Biochemist: The target is an alpha/beta hydrolase from an unclassified Synechococcus, possibly a single domain of it: MTPAFGGTVERLQLDLAGHRLGIMLERSGPRTAPLWLLLPALSTVSSRSEWKPLAEAVGDQRQLASLDWPGFGDSDRPAIGYDASLLRSALRAVLSYLHTIHPGRHNGSAGCGSWSPHR

The starting nanobody, numbered sequentially along its chain, is: QVQLQESGGGLVQAGGSLRLSCAASGHTSSILLMGWFRQAPGKEREFVGAILWLDPEPSYADSVKDRFTISRDNAKNTVYLEMNNLKPEDTAVYYCAASPAIPIDPYRPGEYAYWGQGTQVTVSS

Structural biologist: All structures and outcomes here are computed predictions, with no binding measurements behind them.

Biochemist: What does L33E+L52W+L54I do to the nanobody?

Structural biologist: Leu33 in CDR1 and Leu52 in CDR2 rest against target Trp115, while binder Leu54 meets target Trp69 and Leu91. Predicted affinity decreases sharply, and no reliable binding mode emerges. Adding charge and bulk beside Trp115 may disrupt a nonpolar patch, but no single substitution can be blamed.

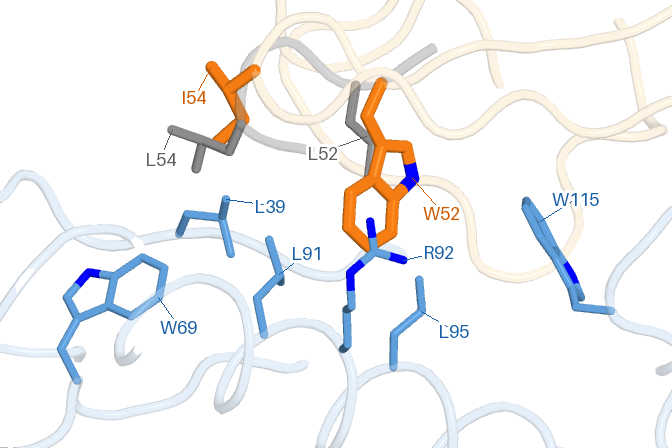
L52W and L54I, with old side chains gray, new ones orange and target residues, including Trp69, Leu91 and Trp115, blue. Each close-up shows one of several predicted models, with close polar atoms joined by dashes; a bond that most other predictions lack is treated as absent in the text.

Biochemist: How about D55W+S59K+A101S?

Structural biologist: Binder Asp55 lies against target Arg88 and forms a salt bridge with Arg92. Binder Ser59 grazes target Ser114 and Trp115, and Ala101 in CDR3 touches target Trp36. The design is far inferior by the score and cannot be placed with confidence. Losing an acid beside two arginines is one plausible cause.

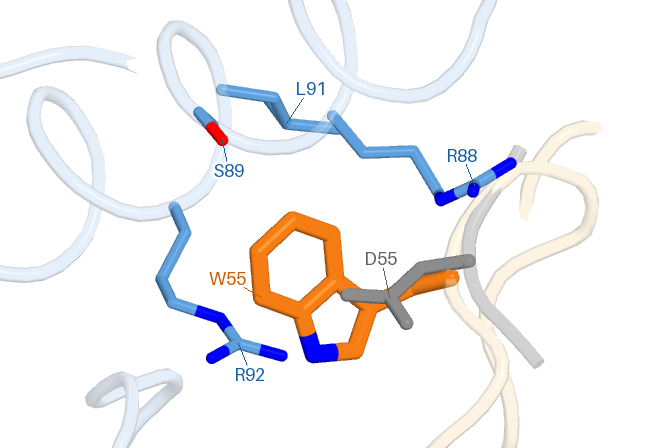
D55W beside target Arg88 and Arg92.

Biochemist: And L52W+A101T+I102L?

Structural biologist: Binder Leu52 and Ala101 touch target Trp115 and Trp36, respectively. Binder Ile102 pairs its backbone with target Leu37 and nestles against Leu37, Leu39 and Trp115. Predicted affinity is much lower, with no dependable complex to inspect. These sites may be too snug for larger or differently branched side chains.

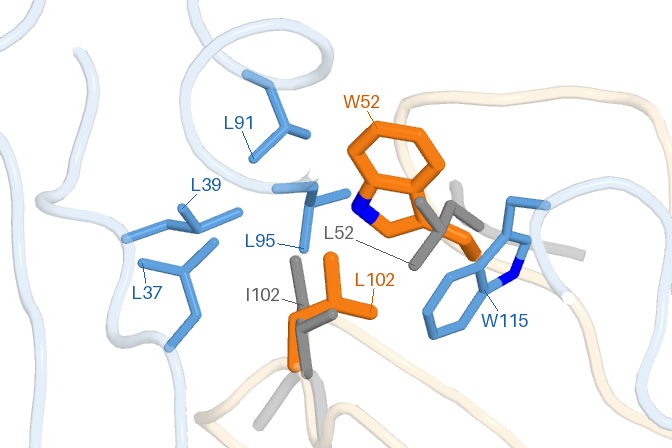
I102L and L52W near target Leu37, Leu39 and Trp115.

Biochemist: What happens with D55G+P103N+R108T?

Structural biologist: Binder Asp55 supplies the salt bridge to target Arg92, binder Pro103 hydrogen-bonds through its backbone to target Trp115, and binder Arg108 brushes target Arg105. Predicted affinity decreases steeply, and the docking becomes uncertain. Either the lost charge pair or looser loops could contribute.

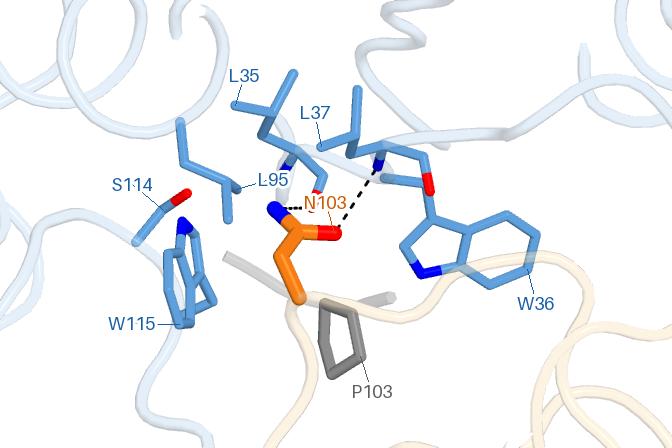
P103N with target Leu35, Trp36, Leu37 and Trp115.

Biochemist: What about P103Y alone?

Structural biologist: This replaces only the proline whose backbone bonds to target Trp115. It is far inferior by the score, with no trustworthy pose. Proline probably shapes CDR3 so that its neighbours can pair with the target strand, though tyrosine may also simply be too large.

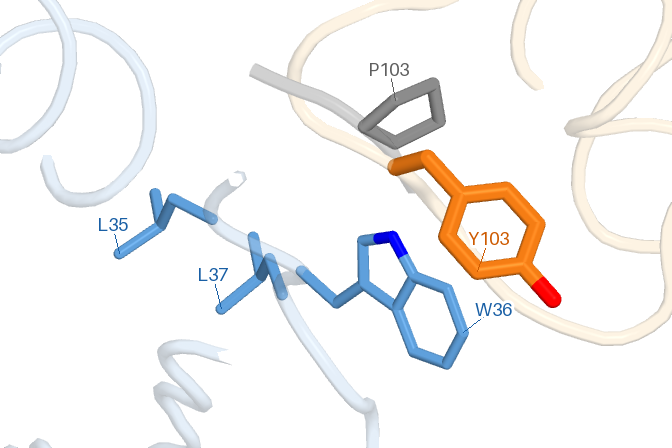
P103Y alongside target Leu35, Trp36 and Leu37.

Biochemist: How does L52F+L54V+P103M fare?

Structural biologist: Binder Leu52 and Pro103 both engage target Trp115, and binder Leu54 reaches target Trp69 and Leu91. Predicted affinity is lower, and the new contacts cannot be assigned reliably. All three replacements are nonpolar, which suggests that shape matters as well as hydrophobicity.

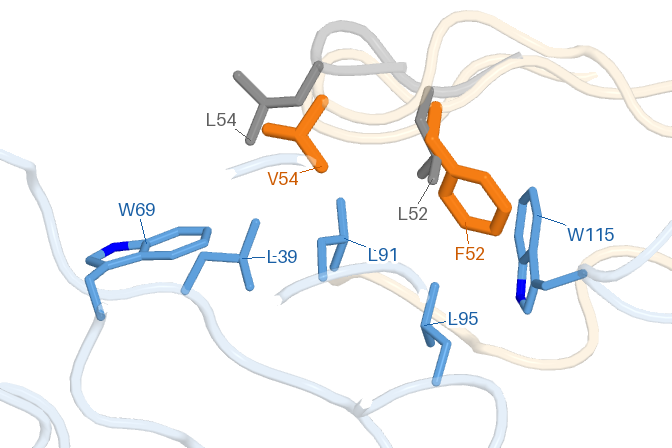
L54V and L52F laid onto the earlier design's pose, near target Trp69, Leu91 and Trp115.

Biochemist: What does I104Q do?

Structural biologist: Binder Ile104 pairs backbone to backbone with target Leu35, and its side chain sits among Leu35, Leu98, His99 and His102. Predicted affinity decreases. Glutamine keeps the interactions with Leu35 but loses the rest, so a polar amide seems a poor filling for this largely nonpolar pocket.

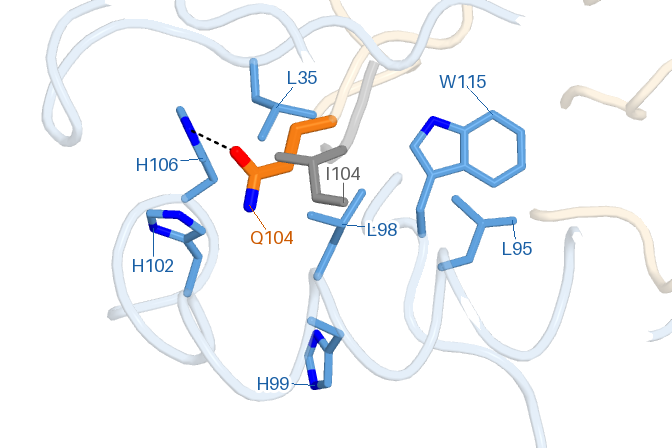
I104Q among target Leu35, Leu98, His99 and His102.

Biochemist: And E57D+P58T+I104L?

Structural biologist: Binder Glu57 only skims target Arg92, binder Pro58 has no lasting partner, and Ile104 fills that same pocket. Predicted affinity is essentially unchanged. Leucine preserves the isoleucine's contacts, while Asp57 touches target Ser116 and Thr58 pairs backbones with it. The pocket appears to accept another aliphatic residue, but the added contacts bring no net gain, and the starting design remains the incumbent.

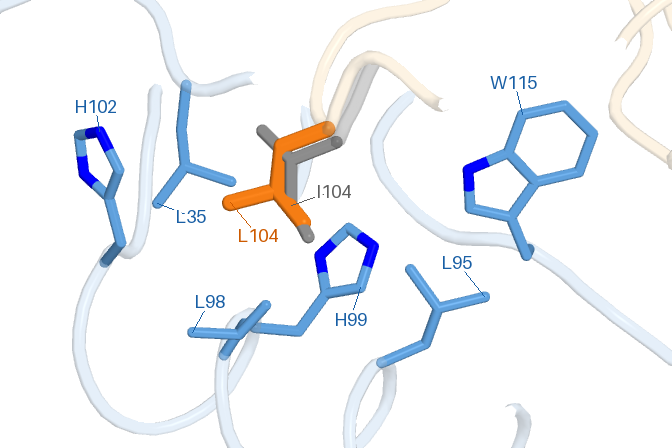
I104L among target Leu35, Leu98, His99 and His102.

Biochemist: What comes of Y107E?

Structural biologist: Binder Tyr107 leans on target Cys112. The design is about level with the incumbent by the score. Glutamate makes no persistent contact, implying that the ring contributes little here.

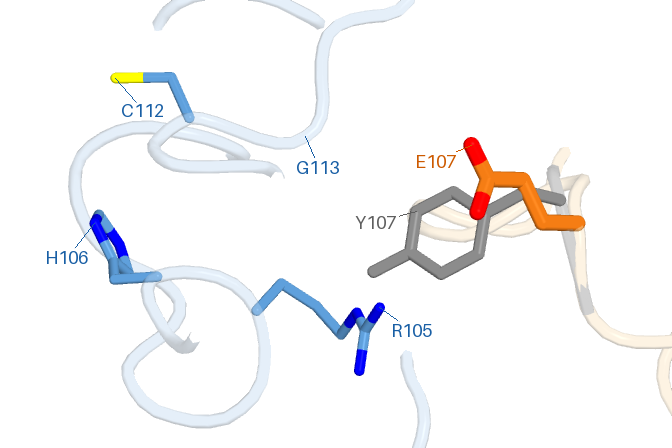
Y107E near target Arg105, His106 and Cys112.

Biochemist: And Y107F?

Structural biologist: This removes just the hydroxyl from the ring touching target Cys112. Predicted affinity again holds about steady. Phenylalanine contacts target His106 as well as Cys112, but the position looks tolerant, and neither substitution is kept.

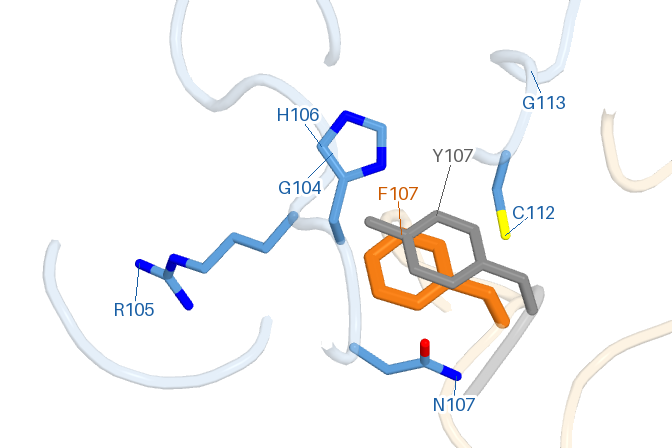
Y107F near target His106 and Cys112.

Biochemist: What is the effect of L52I?

Structural biologist: Binder Leu52 sits against target Trp115. Predicted affinity increases, and this design becomes the incumbent. Isoleucine retains that contact, while nearby binder Leu54 now also reaches target Leu87 and Arg88. Branching closer to the backbone may settle CDR2 against the helix. The designs with aromatic residues at 52 lose ground, consistent with limited room, although they carry other substitutions too.

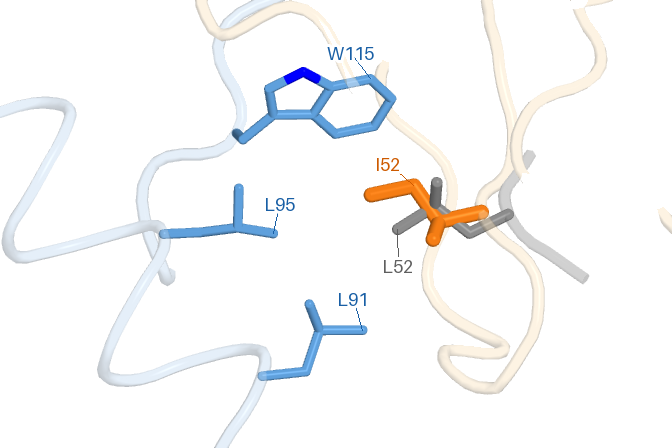
L52I with target Leu91, Leu95 and Trp115.

Biochemist: What does P58T do on that background?

Structural biologist: Binder Pro58 has no regular contact with the target. The design is inferior by the score. Threonine just brushes target Trp115, and binder Glu57 gains a salt bridge to target Arg92. However, binder Leu54 loses target Leu87 and Arg88, and binder Pro56 also loses Arg88. Pro58 may help position the loop in this background, although its replacement carries no net cost in the earlier combination.

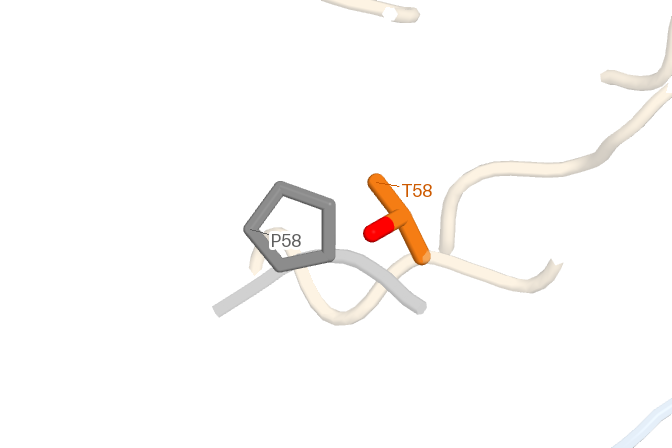
P58T, with no target residue close enough to be drawn.

Biochemist: How about P56G+S99N+R108Y?

Structural biologist: Binder Pro56 rests on target Arg88, binder Ser99 has no stable partner, and binder Arg108 hardly reaches target Arg105. Predicted affinity is higher, so all three join L52I in the incumbent.

Tyr108 lies against target Arg105 and hydrogen-bonds to its backbone, Asn99 grazes target Trp36, and Gly56 has no lasting contact. Elsewhere, binder Phe47 meets target Cys112 and binder Asp62 pairs backbones with target Gly111, while binder Leu54 and Ile104 lose target Arg88 and His102, respectively. Replacing a positive charge near an arginine with an aromatic ring is an appealing explanation, but its effect is not isolated.

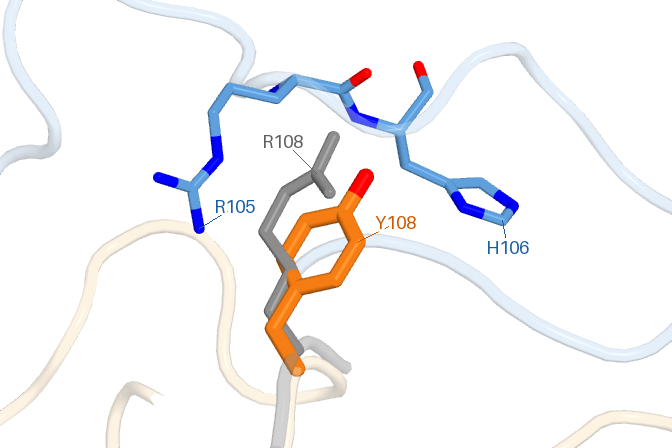
R108Y beside target Arg105 and His106.

Biochemist: What happens with I104T+D105E+Y107H?

Structural biologist: In the incumbent, Ile104 contacts target Leu35, Leu98 and His99. Binder Asp105 touches target Gly104 and bonds to the Arg105 backbone, and binder Tyr107 covers target Cys112 and Gly113. Predicted affinity decreases.

Thr104 holds on to Leu35 alone, while Glu105 keeps the aspartate's contacts. His107 stays on Cys112 and bonds to the Gly113 backbone, but binder Phe47 leaves Cys112. As with glutamine, poor filling of the pocket around binder position 104 seems the likeliest cause.

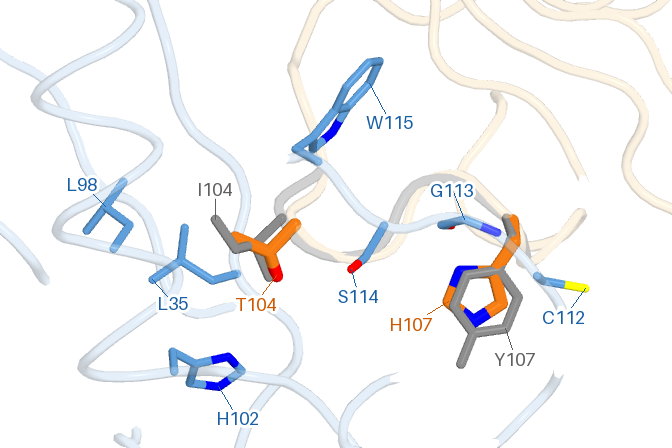
I104T and Y107H with target Leu35, Leu98, Cys112 and Gly113.

Biochemist: And L33M+E57D+P106L?

Structural biologist: Binder Leu33 and Pro106 both touch target Trp115, and binder Glu57 has only a glancing contact with target Arg92. The design is superior by the score and becomes the incumbent.

Asp57 forms a salt bridge with Arg92, Leu106 sits on Trp115, and Met33 only skims that ring. Binder Leu54 regains target Arg88, the backbone of binder Asp55 bonds to Arg92, and binder Ile102 settles against target Leu37. The contacts of binder Phe47 and Asp62 disappear. The salt bridge and repacking may both help, but E57D also appears in an earlier neutral combination, so it cannot take the credit alone.

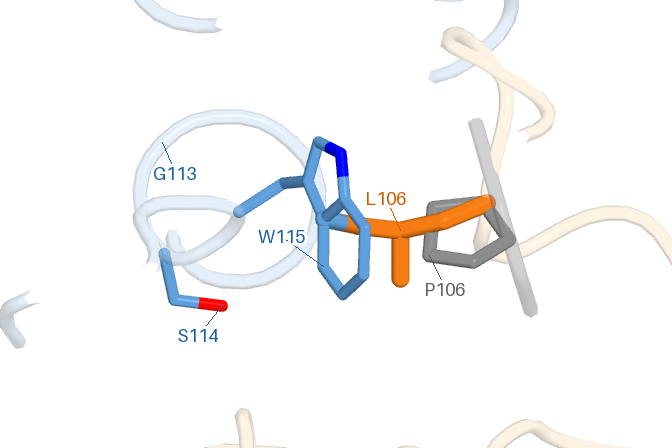
P106L beside target Gly113, Ser114 and Trp115.

Biochemist: What about P58T+I104L+L106Y?

Structural biologist: Binder Pro58 still lacks a steady partner, binder Ile104 contacts target Leu35, Leu98 and His102, and binder Leu106 touches target Trp115. Predicted affinity is lower.

Leu104 preserves the pocket contacts, Thr58 pairs backbones with target Ser116, and Tyr106 keeps Trp115 while bonding to the backbone of target Gly113. Binder Asp55 gains contact with target Arg88, but binder Leu54 loses target Leu87 and Arg88, including a backbone hydrogen bond to the latter. This echoes P58T alone and suggests that the new hydrogen bonds do not make up for disturbing CDR2.

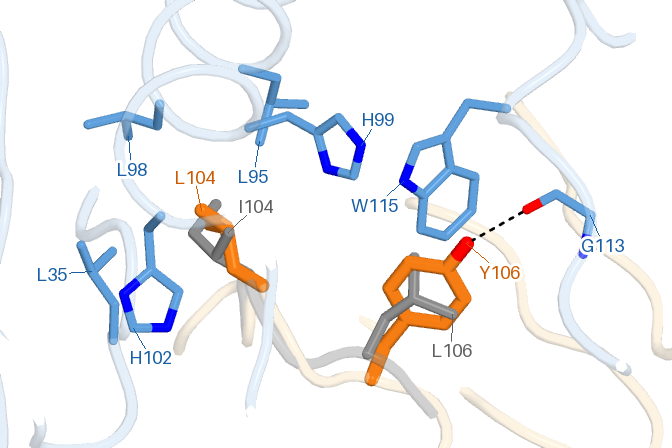
I104L and L106Y with target Leu35, Leu98, Gly113 and Trp115.

Biochemist: Which design is best overall?

Structural biologist: The one carrying L33M+L52I+P56G+E57D+S99N+P106L+R108Y. Its predicted affinity is much higher than that of the starting nanobody, and its interface is modelled with confidence.

Its sequence is: QVQLQESGGGLVQAGGSLRLSCAASGHTSSILMMGWFRQAPGKEREFVGAIIWLDGDPSYADSVKDRFTISRDNAKNTVYLEMNNLKPEDTAVYYCAANPAIPIDLYYPGEYAYWGQGTQVTVSS

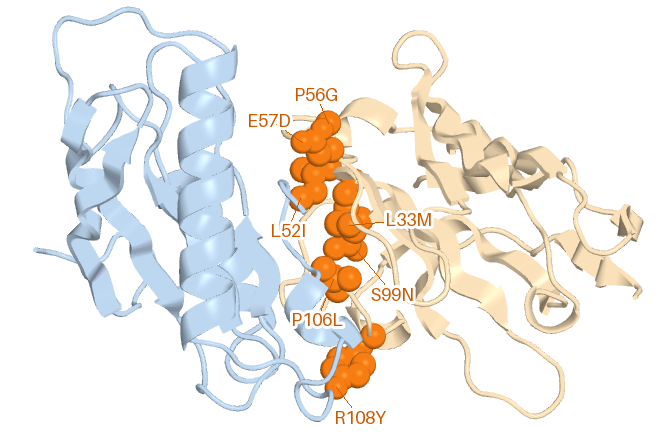
The whole final complex, with the target pale blue, the binder pale orange and side chains that differ from the start as orange spheres.

Biochemist: So what does this target want from a binder?

Structural biologist: The predictions favor a CDR3 whose backbone pairs with the target strand, through binder Ile102 to target Leu37 and binder Ile104 to target Leu35, with Pro103 between them. Position 104 suits isoleucine or leucine. Target Trp115 is best surrounded by aliphatic side chains, here binder Ile52, Ile102 and Leu106, while binder Leu54 covers target Trp69, Leu87 and Leu91.

Around that core, they favor acids facing the target's arginines: binder Asp55 and Asp57 at Arg92, and binder Glu111 at Arg62 and Arg105. Binder Tyr108 adds a ring against target Arg105 and His106, though support for it, Asp57 and Leu106 comes only from combinations. Binder position 107 is permissive.

They disfavor polar residues at binder position 104, replacing Pro103, and threonine at 58 once Ile52 is present. Less certainly, they also argue against aromatic residues at 52 and removing the acid at 55.